# Side-chain changes in a minibinder against an I36 peptidase inhibitor

The target is a peptidase inhibitor family I36 protein from Actinomycetes.

Target sequence: MEMIFMKHAIRKTLTSAAAVALLPLALPPGTANAAERSGDTARATRAAVDGLVAANPGAHITGVNTVQLANGVIATFAPNGGPCPWENLCIYDQPGTQGIQWNFYRCGFVNIGLSGWSDRIRSFINNQTSGTVAEFSNWNGRSWDVVGQSTAFEIQDPADPGIQTTDGLNPCLH

Starting binder sequence: MSRRDEAMRLMRSIMLRLHRAGVTSEAEAMDVFERELRSAGFSPAEIAEHRPDFEDMFRIYLGRRARRAA

Predicted structure:
């Protein structure tokens, strides 16, 4: 199953050919499985950061897993998940605040739908300063529809159904 | 950063860990709160000052969790 990289032209259900999962977890123990998974993680990280840059004009990579957007937002990709840092909005692709995640620092609109995160949020943590409002929006083919808001501090697990359809977000409204 | 801001950040960190551990018992959550704040060097008076805020944070979290599960 491939991740959906373009919501504006693609239905919300994930169907895709061609992505080959390199190894099942049931393979014999050994360094070959670890090396292959490490290569998969590196490829996934490169794809994620390249995708976010492509989706957000003026964005650029500032580290192996970090993208700085033109509007000042700093996005950090975590292919193996992790805690949500202070002052960040953190989105996760599995319930339980588990799985692959993006952490967003500072305020400004971020297009995540064209970077492969369309219909992909399953849980999130708003760990920003108290009262900070994160806004989640869906691209309807013509315009951005707000599908939810979160006032810090909040954990949503699972994320509200509308928020699970997010294509773009702003970690903090001015 | 003020001492109050330090306590708030620690309490949020505790909440995140309780969430991931699946803790739904208020008694257990409050025991963790006490232990973590003492370990971080907060005095008994400081812990008592912040206890109602943490209790509210945990109860709000549980209420939201229950609504989503229904």
């Amino acid at each position: 199953m491939e991740m959906i990289f373009m919501k504006h032209a693609i239905r919300k259900t994930l169907t895709s050919a061609a992505a080959v999962a390199l190894l099942p977890l049931a393979l014999p123990p050994g360094t070959a499985n670890a090396a292959e998974r490490s290569g998969d993680t590196a490829r996934a990280t490169r794809a994620a950061v390249d995708g976010l840059v492509a989706a957000n004009p003026g964005a650029h990579i500032t580290g192996v897993n970090t993208v700085q957007l033109a509007n000042g937002v700093i996005a950090t990709f975590a292919p193996n998940g992790g805690p949500c840092p202070w002052e960040n909005l953190c989105i996760y692709d599995q319930p339980g605040t588990q799985g692959i995640q993006w952490n967003f620092y500072r305020c400004g609109f971020v297009n995540i739908g064209l970077s492969g995160w369309s219909d992909r949020i399953r849980s999130f943590i708003n760990n920003q300063t108290s009262g900070t409002v994160a806004e989640f929006s869906n691209w309807n083919g013509r315009s951005w529809d707000v599908v939810g808001q979160s006032t810090a501090f909040e954990i949503q697990d699972p994320a509200d159904p509308g928020i699970q359809t997010t294509d773009g977000l702003n970690p903090c409204l001015h | 950063m003020s001492r109050r801001d330090e306590a708030m950040r620690l309490m949020r960190s505790i909440m995140l860990r309780l969430h991931r551990a699946g803790v739904t018992s208020e008694a257990e959550a409050m025991d963790v709160f006490e232990r973590e704040l003492r370990s971080a060097g907060f005095s008994p008076a400081e812990i008592a000052e912040h206890r109602p805020d943490f209790e509210d944070m945990f109860r709000i979290y549980l209420g939201r969790r229950a609504r989503r599960a229904a």

Every structure and every effect on binding described here is a computer prediction, not a measurement.

## Candidate 1

The first change is R to K at position 64, in helix 3, where the arginine forms a salt bridge with the target's E154. Predicted binding stays about the same, so the starting design remains the parent. Lysine keeps the bridge, which suggests that either positive side chain serves.

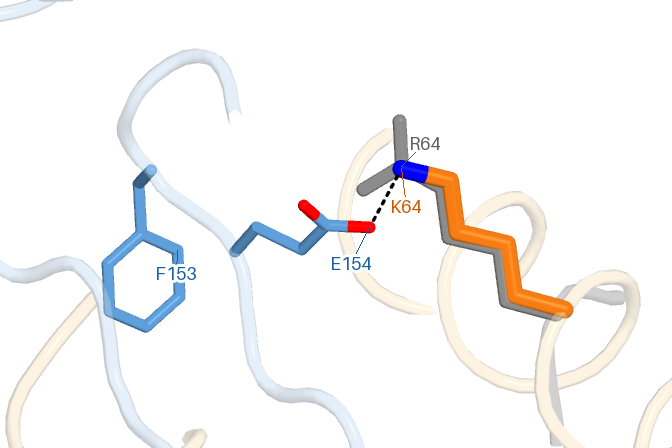
R to K at position 64, with the old side chain in gray, the new one in orange, and target residues F153 and E154 in blue. These views use one predicted model apiece and draw its polar contacts as dashes; only those that persist from model to model count as bonds in the text.

## Candidate 2

In helix 1, the change is R to Q at position 12. The arginine lies against the target's W86 and F153 and hydrogen-bonds to its N127, S130 and Q128 backbone. The change is predicted to impair binding and is dropped. No reliable bound arrangement emerges for this candidate, so contacts cannot explain the result.

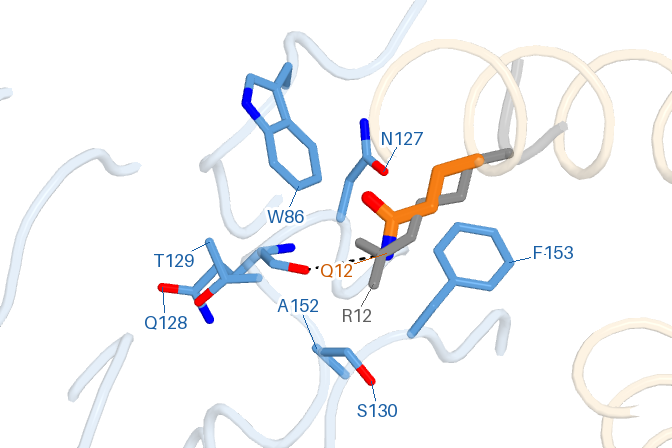
R to Q at position 12, near target residues W86, N127, Q128, S130 and F153.

## Candidate 3

Next comes M to E at position 8, in helix 1, where methionine has no consistent contact with the target. This is expected to help, and the candidate becomes the parent. Glutamate only grazes the target's S130. A polar group may suit that loop better, though so faint a contact explains little.

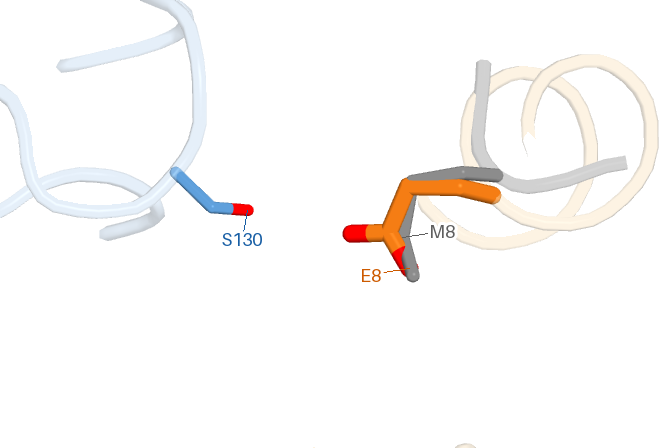
M to E at position 8, beside target residue S130.

## Candidate 4

The change L to I at position 16 alters a helix 1 residue resting on the target's hydrophobic I125, F153 and I155. It is predicted to improve binding greatly and is carried forward. Isoleucine touches I125 and F153 but no longer I155. Because it branches closer to the backbone, the gain may come from a better-fitting shape.

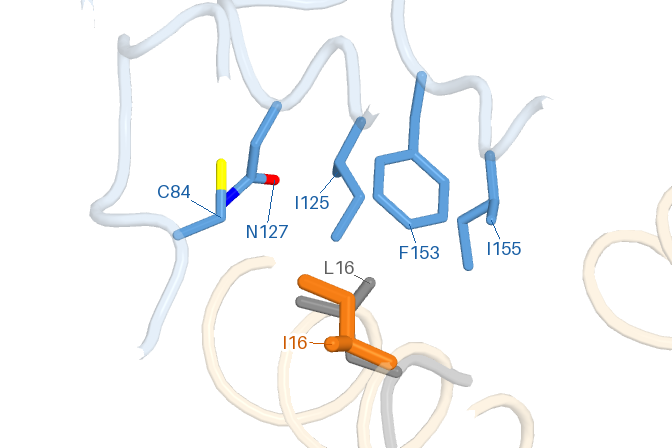
L to I at position 16, among target residues I125, F153 and I155.

## Candidate 5

This candidate carries R to D at position 20, in helix 1. The arginine hydrogen-bonds to the target's Y92 and T97 and to the backbone of its G82 and T97. The change is expected to hurt badly, and the parent stands. Aspartate retains only a bond to T97. The likely problem, more than the lost bonds, is a negative charge placed near backbone carbonyl oxygens.

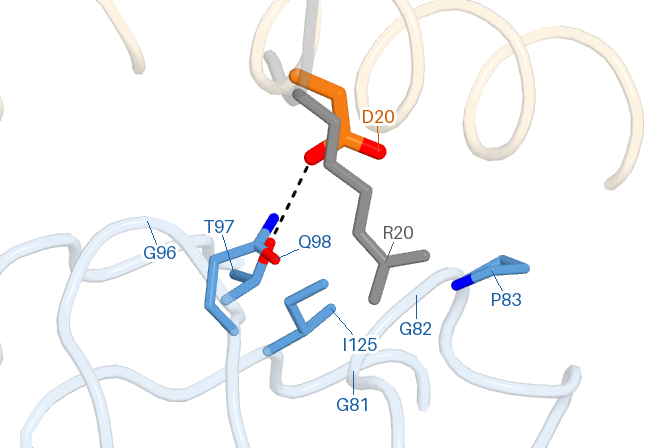
R to D at position 20, near target residues G82 and T97.

## Candidate 6

The change R to Q at position 12 returns, now in a parent carrying E8 and I16. The arginine still contacts the target's W86, N127, Q128, S130 and F153. Here the change is predicted to improve binding, giving a new parent.

Glutamine stays against both aromatic rings and keeps the hydrogen bonds to N127 and the Q128 backbone. The binder's E8 takes over the target's S130, bonding to its side chain and backbone, while the binder's I16 gains contact with N127. The smaller glutamine plausibly makes room for E8, which candidate 2 lacked, although the two parents also differ at position 16. A substitution's effect can depend on its neighbours.

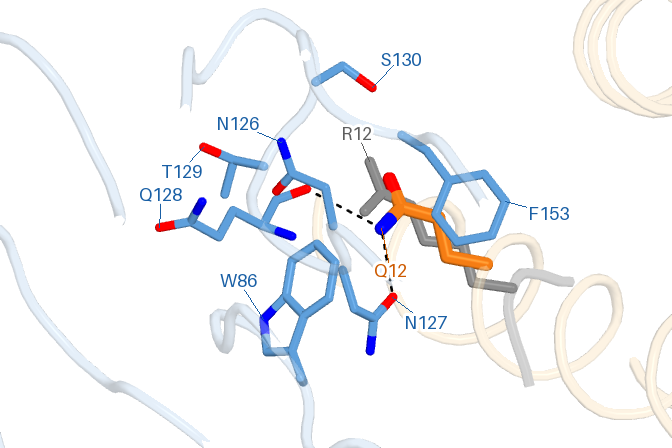
R to Q at position 12, with target residues W86, N127, Q128, S130 and F153.

## Candidate 7

In helix 3, M to L at position 57 replaces a side chain that leans on the target's F153. Little difference in binding is expected, and methionine stays. Leucine reaches the same ring, so a similarly sized hydrophobic residue seems sufficient.

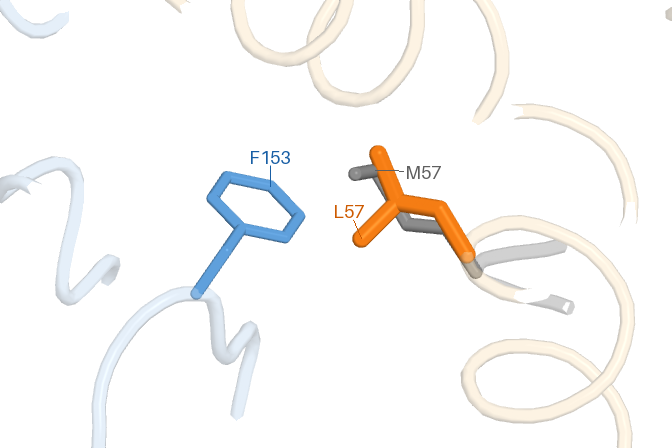
M to L at position 57, beside target residue F153.

## Candidate 8

Early in helix 1, D to E at position 5 lengthens a residue that just brushes the target's W86. Predicted binding hardly moves, and the change is not kept. Glutamate lies against W86 and hydrogen-bonds to it, but also approaches the target's negatively charged E87. The binder's R68 meanwhile loses its salt bridge to the target's E154, so gains and costs may cancel.

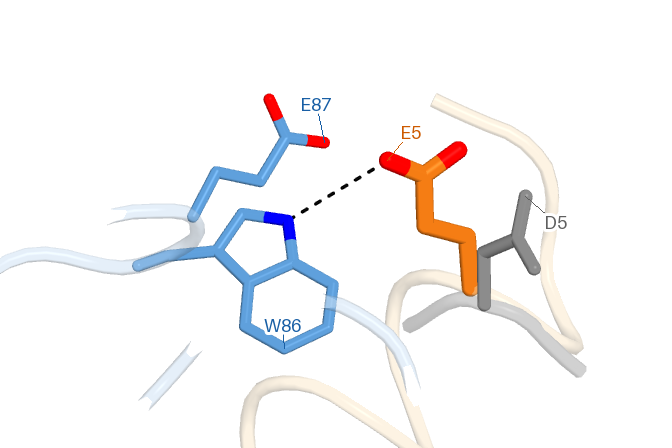
D to E at position 5, near target residues W86 and E87.

## Candidate 9

One helical turn along is R to Q at position 9, where arginine rests on the target's W86. The change is expected neither to help nor to hurt, leaving the parent in place. Glutamine also lies against the ring, suggesting that this contact needs no positive charge.

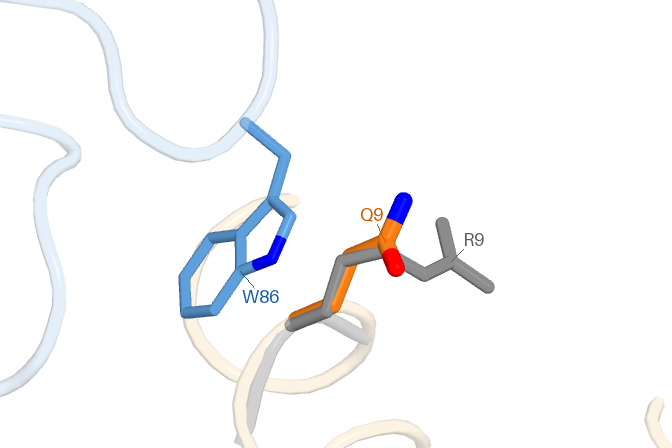
R to Q at position 9, beside target residue W86.

## Candidate 10

Here the change is I to P at position 16, where isoleucine nestles against the target's I125, N127 and F153. It is predicted to impair binding severely and is discarded. The binder can no longer be placed on the target with confidence. Proline lacks a backbone amide hydrogen and probably distorts helix 1 at the heart of the interface.

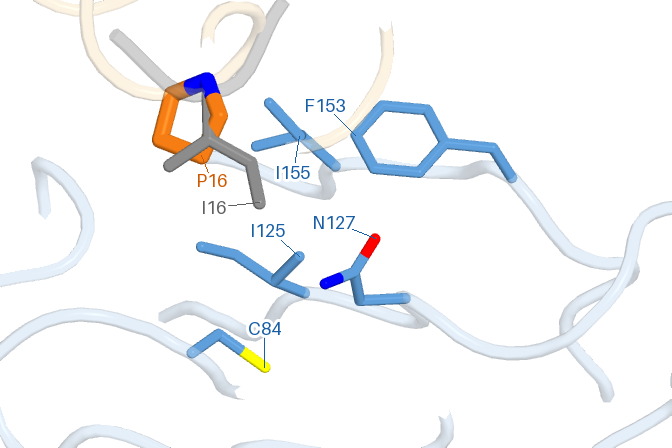
I to P at position 16, with target residues I125, N127 and F153.

## Candidate 11

This candidate has Q to W at position 12. The glutamine touches the target's W86 and F153 and bonds to its N127 and Q128 backbone. The change is expected to hurt a great deal, so glutamine stays. Tryptophan contacts the target's W86, S130 and F153 but makes neither hydrogen bond, and the binder's E8 loses its hold on W86 and S130. The bulky ring appears to crowd out a polar network.

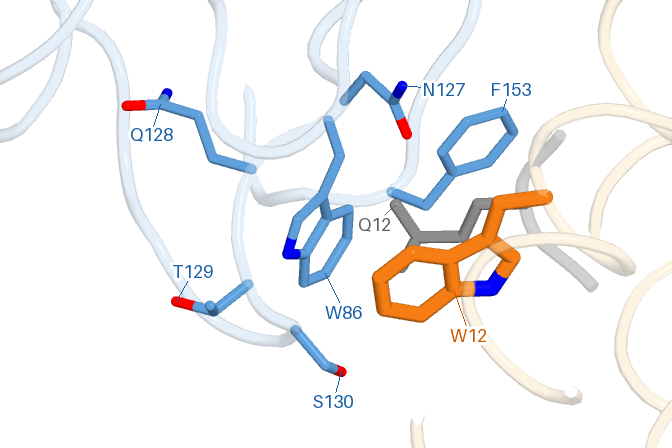
Q to W at position 12, among target residues W86, N127, S130 and F153.

## Candidate 12

With I to A at position 16, the residue facing the target's I125, N127 and F153 changes again. Alanine is predicted to impair binding and is not adopted. It only skims the target's I125, F153 and I155, and the binder's Y61 loses contact with I155. Alanine suits helices well, so the likely cost is lost hydrophobic bulk.

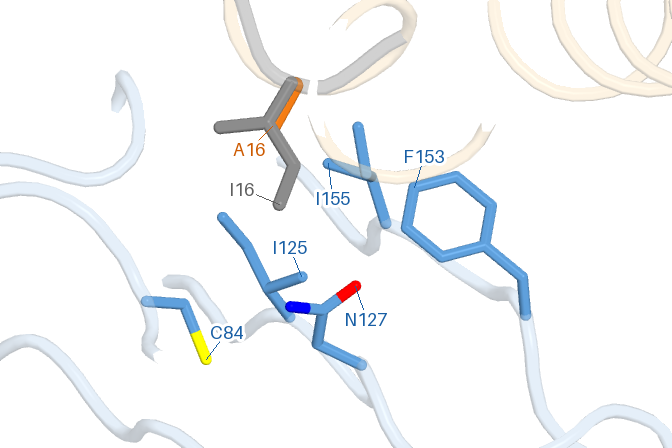
I to A at position 16, near target residues I125, F153 and I155.

## Candidate 13

The next change is D to A at position 5, where aspartate has only a glancing contact with the target's W86. Binding is predicted to be much the same, and the parent is retained. Alanine meets W86 just as lightly, suggesting a peripheral position. The binder's Y61 comes away from the target's I155 without evident cost.

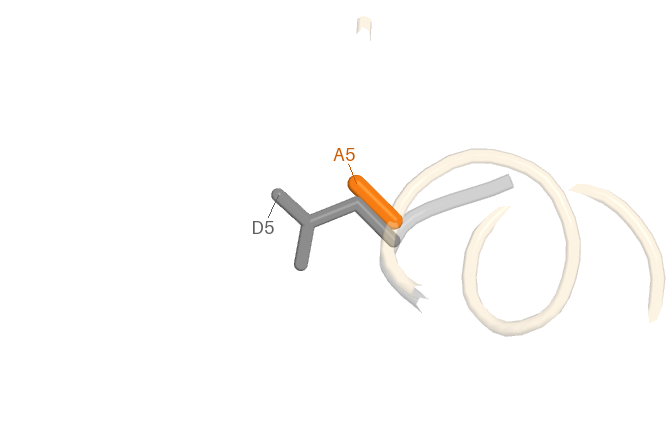
D to A at position 5, with no target residue close enough to be drawn.

## Candidate 14

The change I to T at position 16 replaces the side chain lying on the target's I125, N127 and F153. It is expected to hurt, so isoleucine remains. Threonine makes only faint contact with the target's I125, F153 and I155, although the binder's Q12 gains a bond to the N127 backbone. Threonine branches like isoleucine but is probably too small and polar for this patch.

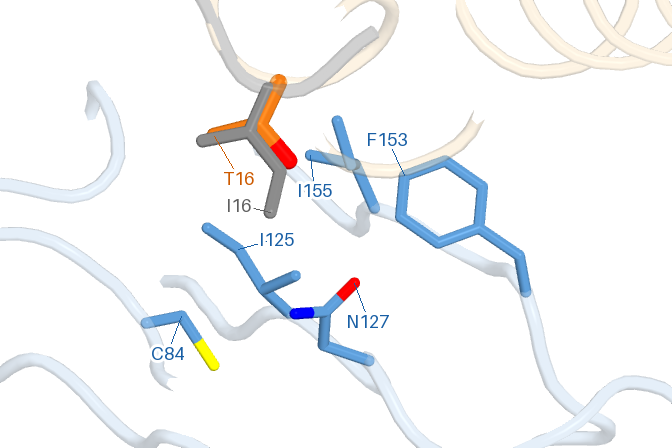
I to T at position 16, near target residues I125, N127, F153 and I155.

## Candidate 15

Now comes E to F at position 8. The glutamate sits against the target's W86 and hydrogen-bonds to the side chain and backbone of its S130. Phenylalanine is predicted to impair binding and is set aside. It rests on S130 but cannot supply those bonds, which may account for the decline. The binder's H19 also loses its bond to the target's D157.

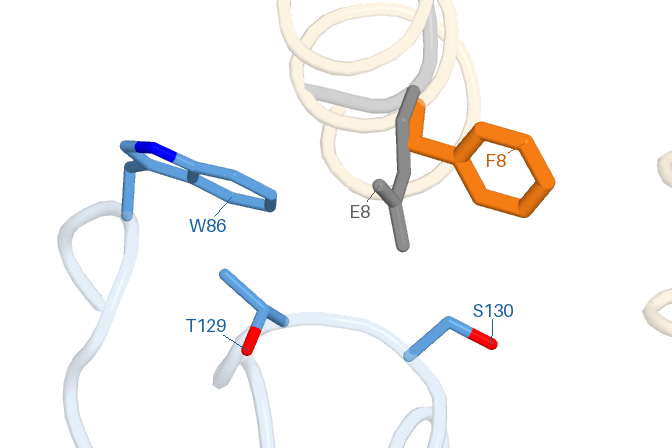
E to F at position 8, with target residues W86, T129 and S130.

## Candidate 16

This candidate introduces R to P at position 20, where arginine bonds to the target's Y92, T97 and G82 backbone. No clear shift in binding is predicted, and arginine stays. Proline makes no lasting target contact, and the binder's Y61 and R68 stop packing against the target's I155 and P158, respectively. The contacts do not explain this tolerance, but it suggests that lost bonds alone were not the problem in candidate 5.

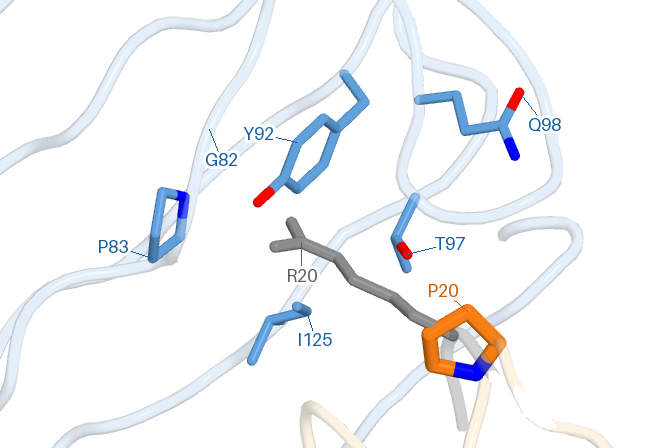
R to P at position 20, near target residues G82, Y92 and T97.

## Candidate 17

In helix 3, the change is R to K at position 68. The arginine forms salt bridges with the target's E154 and D160, lies along its Q156 and P158, and bonds to the P158 backbone. Expected binding is essentially unchanged, so the parent stands. Lysine keeps the P158 contacts and the D160 bridge, which may be enough here.

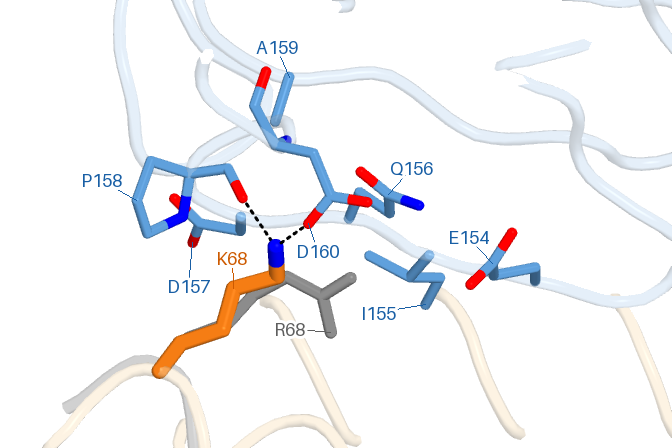
R to K at position 68, alongside target residues E154, Q156, P158 and D160.

## The final design

The best design is candidate 6, which combines M to E at position 8, R to Q at position 12 and L to I at position 16. Together these changes are predicted to improve binding greatly over the start, and the interface is modelled with confidence.

Final sequence: MSRRDEAERLMQSIMIRLHRAGVTSEAEAMDVFERELRSAGFSPAEIAEHRPDFEDMFRIYLGRRARRAA

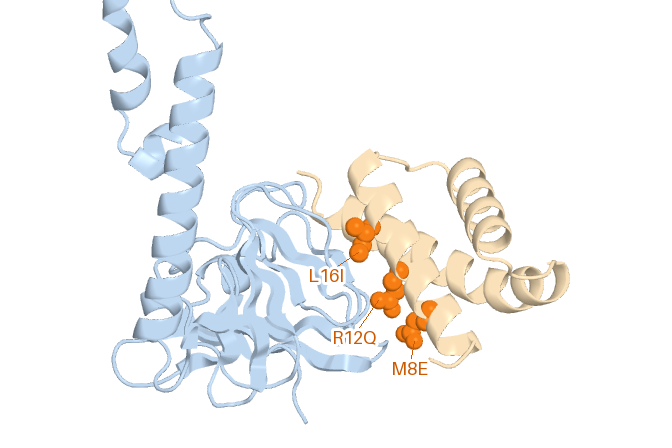
The final complex, with the target in pale blue, the binder in pale orange, and side chains that differ from the start as orange spheres.

## What this target wants from a binder

The predictions favor a helix 1 that pairs close hydrophobic packing with a compact polar network. At binder position 16, isoleucine suits the target's I125 and F153 best of the residues tried. Glutamate at position 8 bonds to the target's S130. With both in place, glutamine is favored at position 12, where it touches the target's W86 and F153 and bonds to its N127 and Q128 backbone.

Around this core, the binder's M15 and M57 meet the target's F153, and its H19 and Y61 meet the target's I155. Of these, only position 57 is varied, and it accepts leucine. Binder positions 64 and 68 face the target's acidic E154 and D160, and each accepts arginine or lysine. Positions 5 and 9 tolerate the changes tried.

The predictions disfavor proline, alanine or threonine at position 16, large aromatic residues at positions 8 and 12, and aspartate at position 20.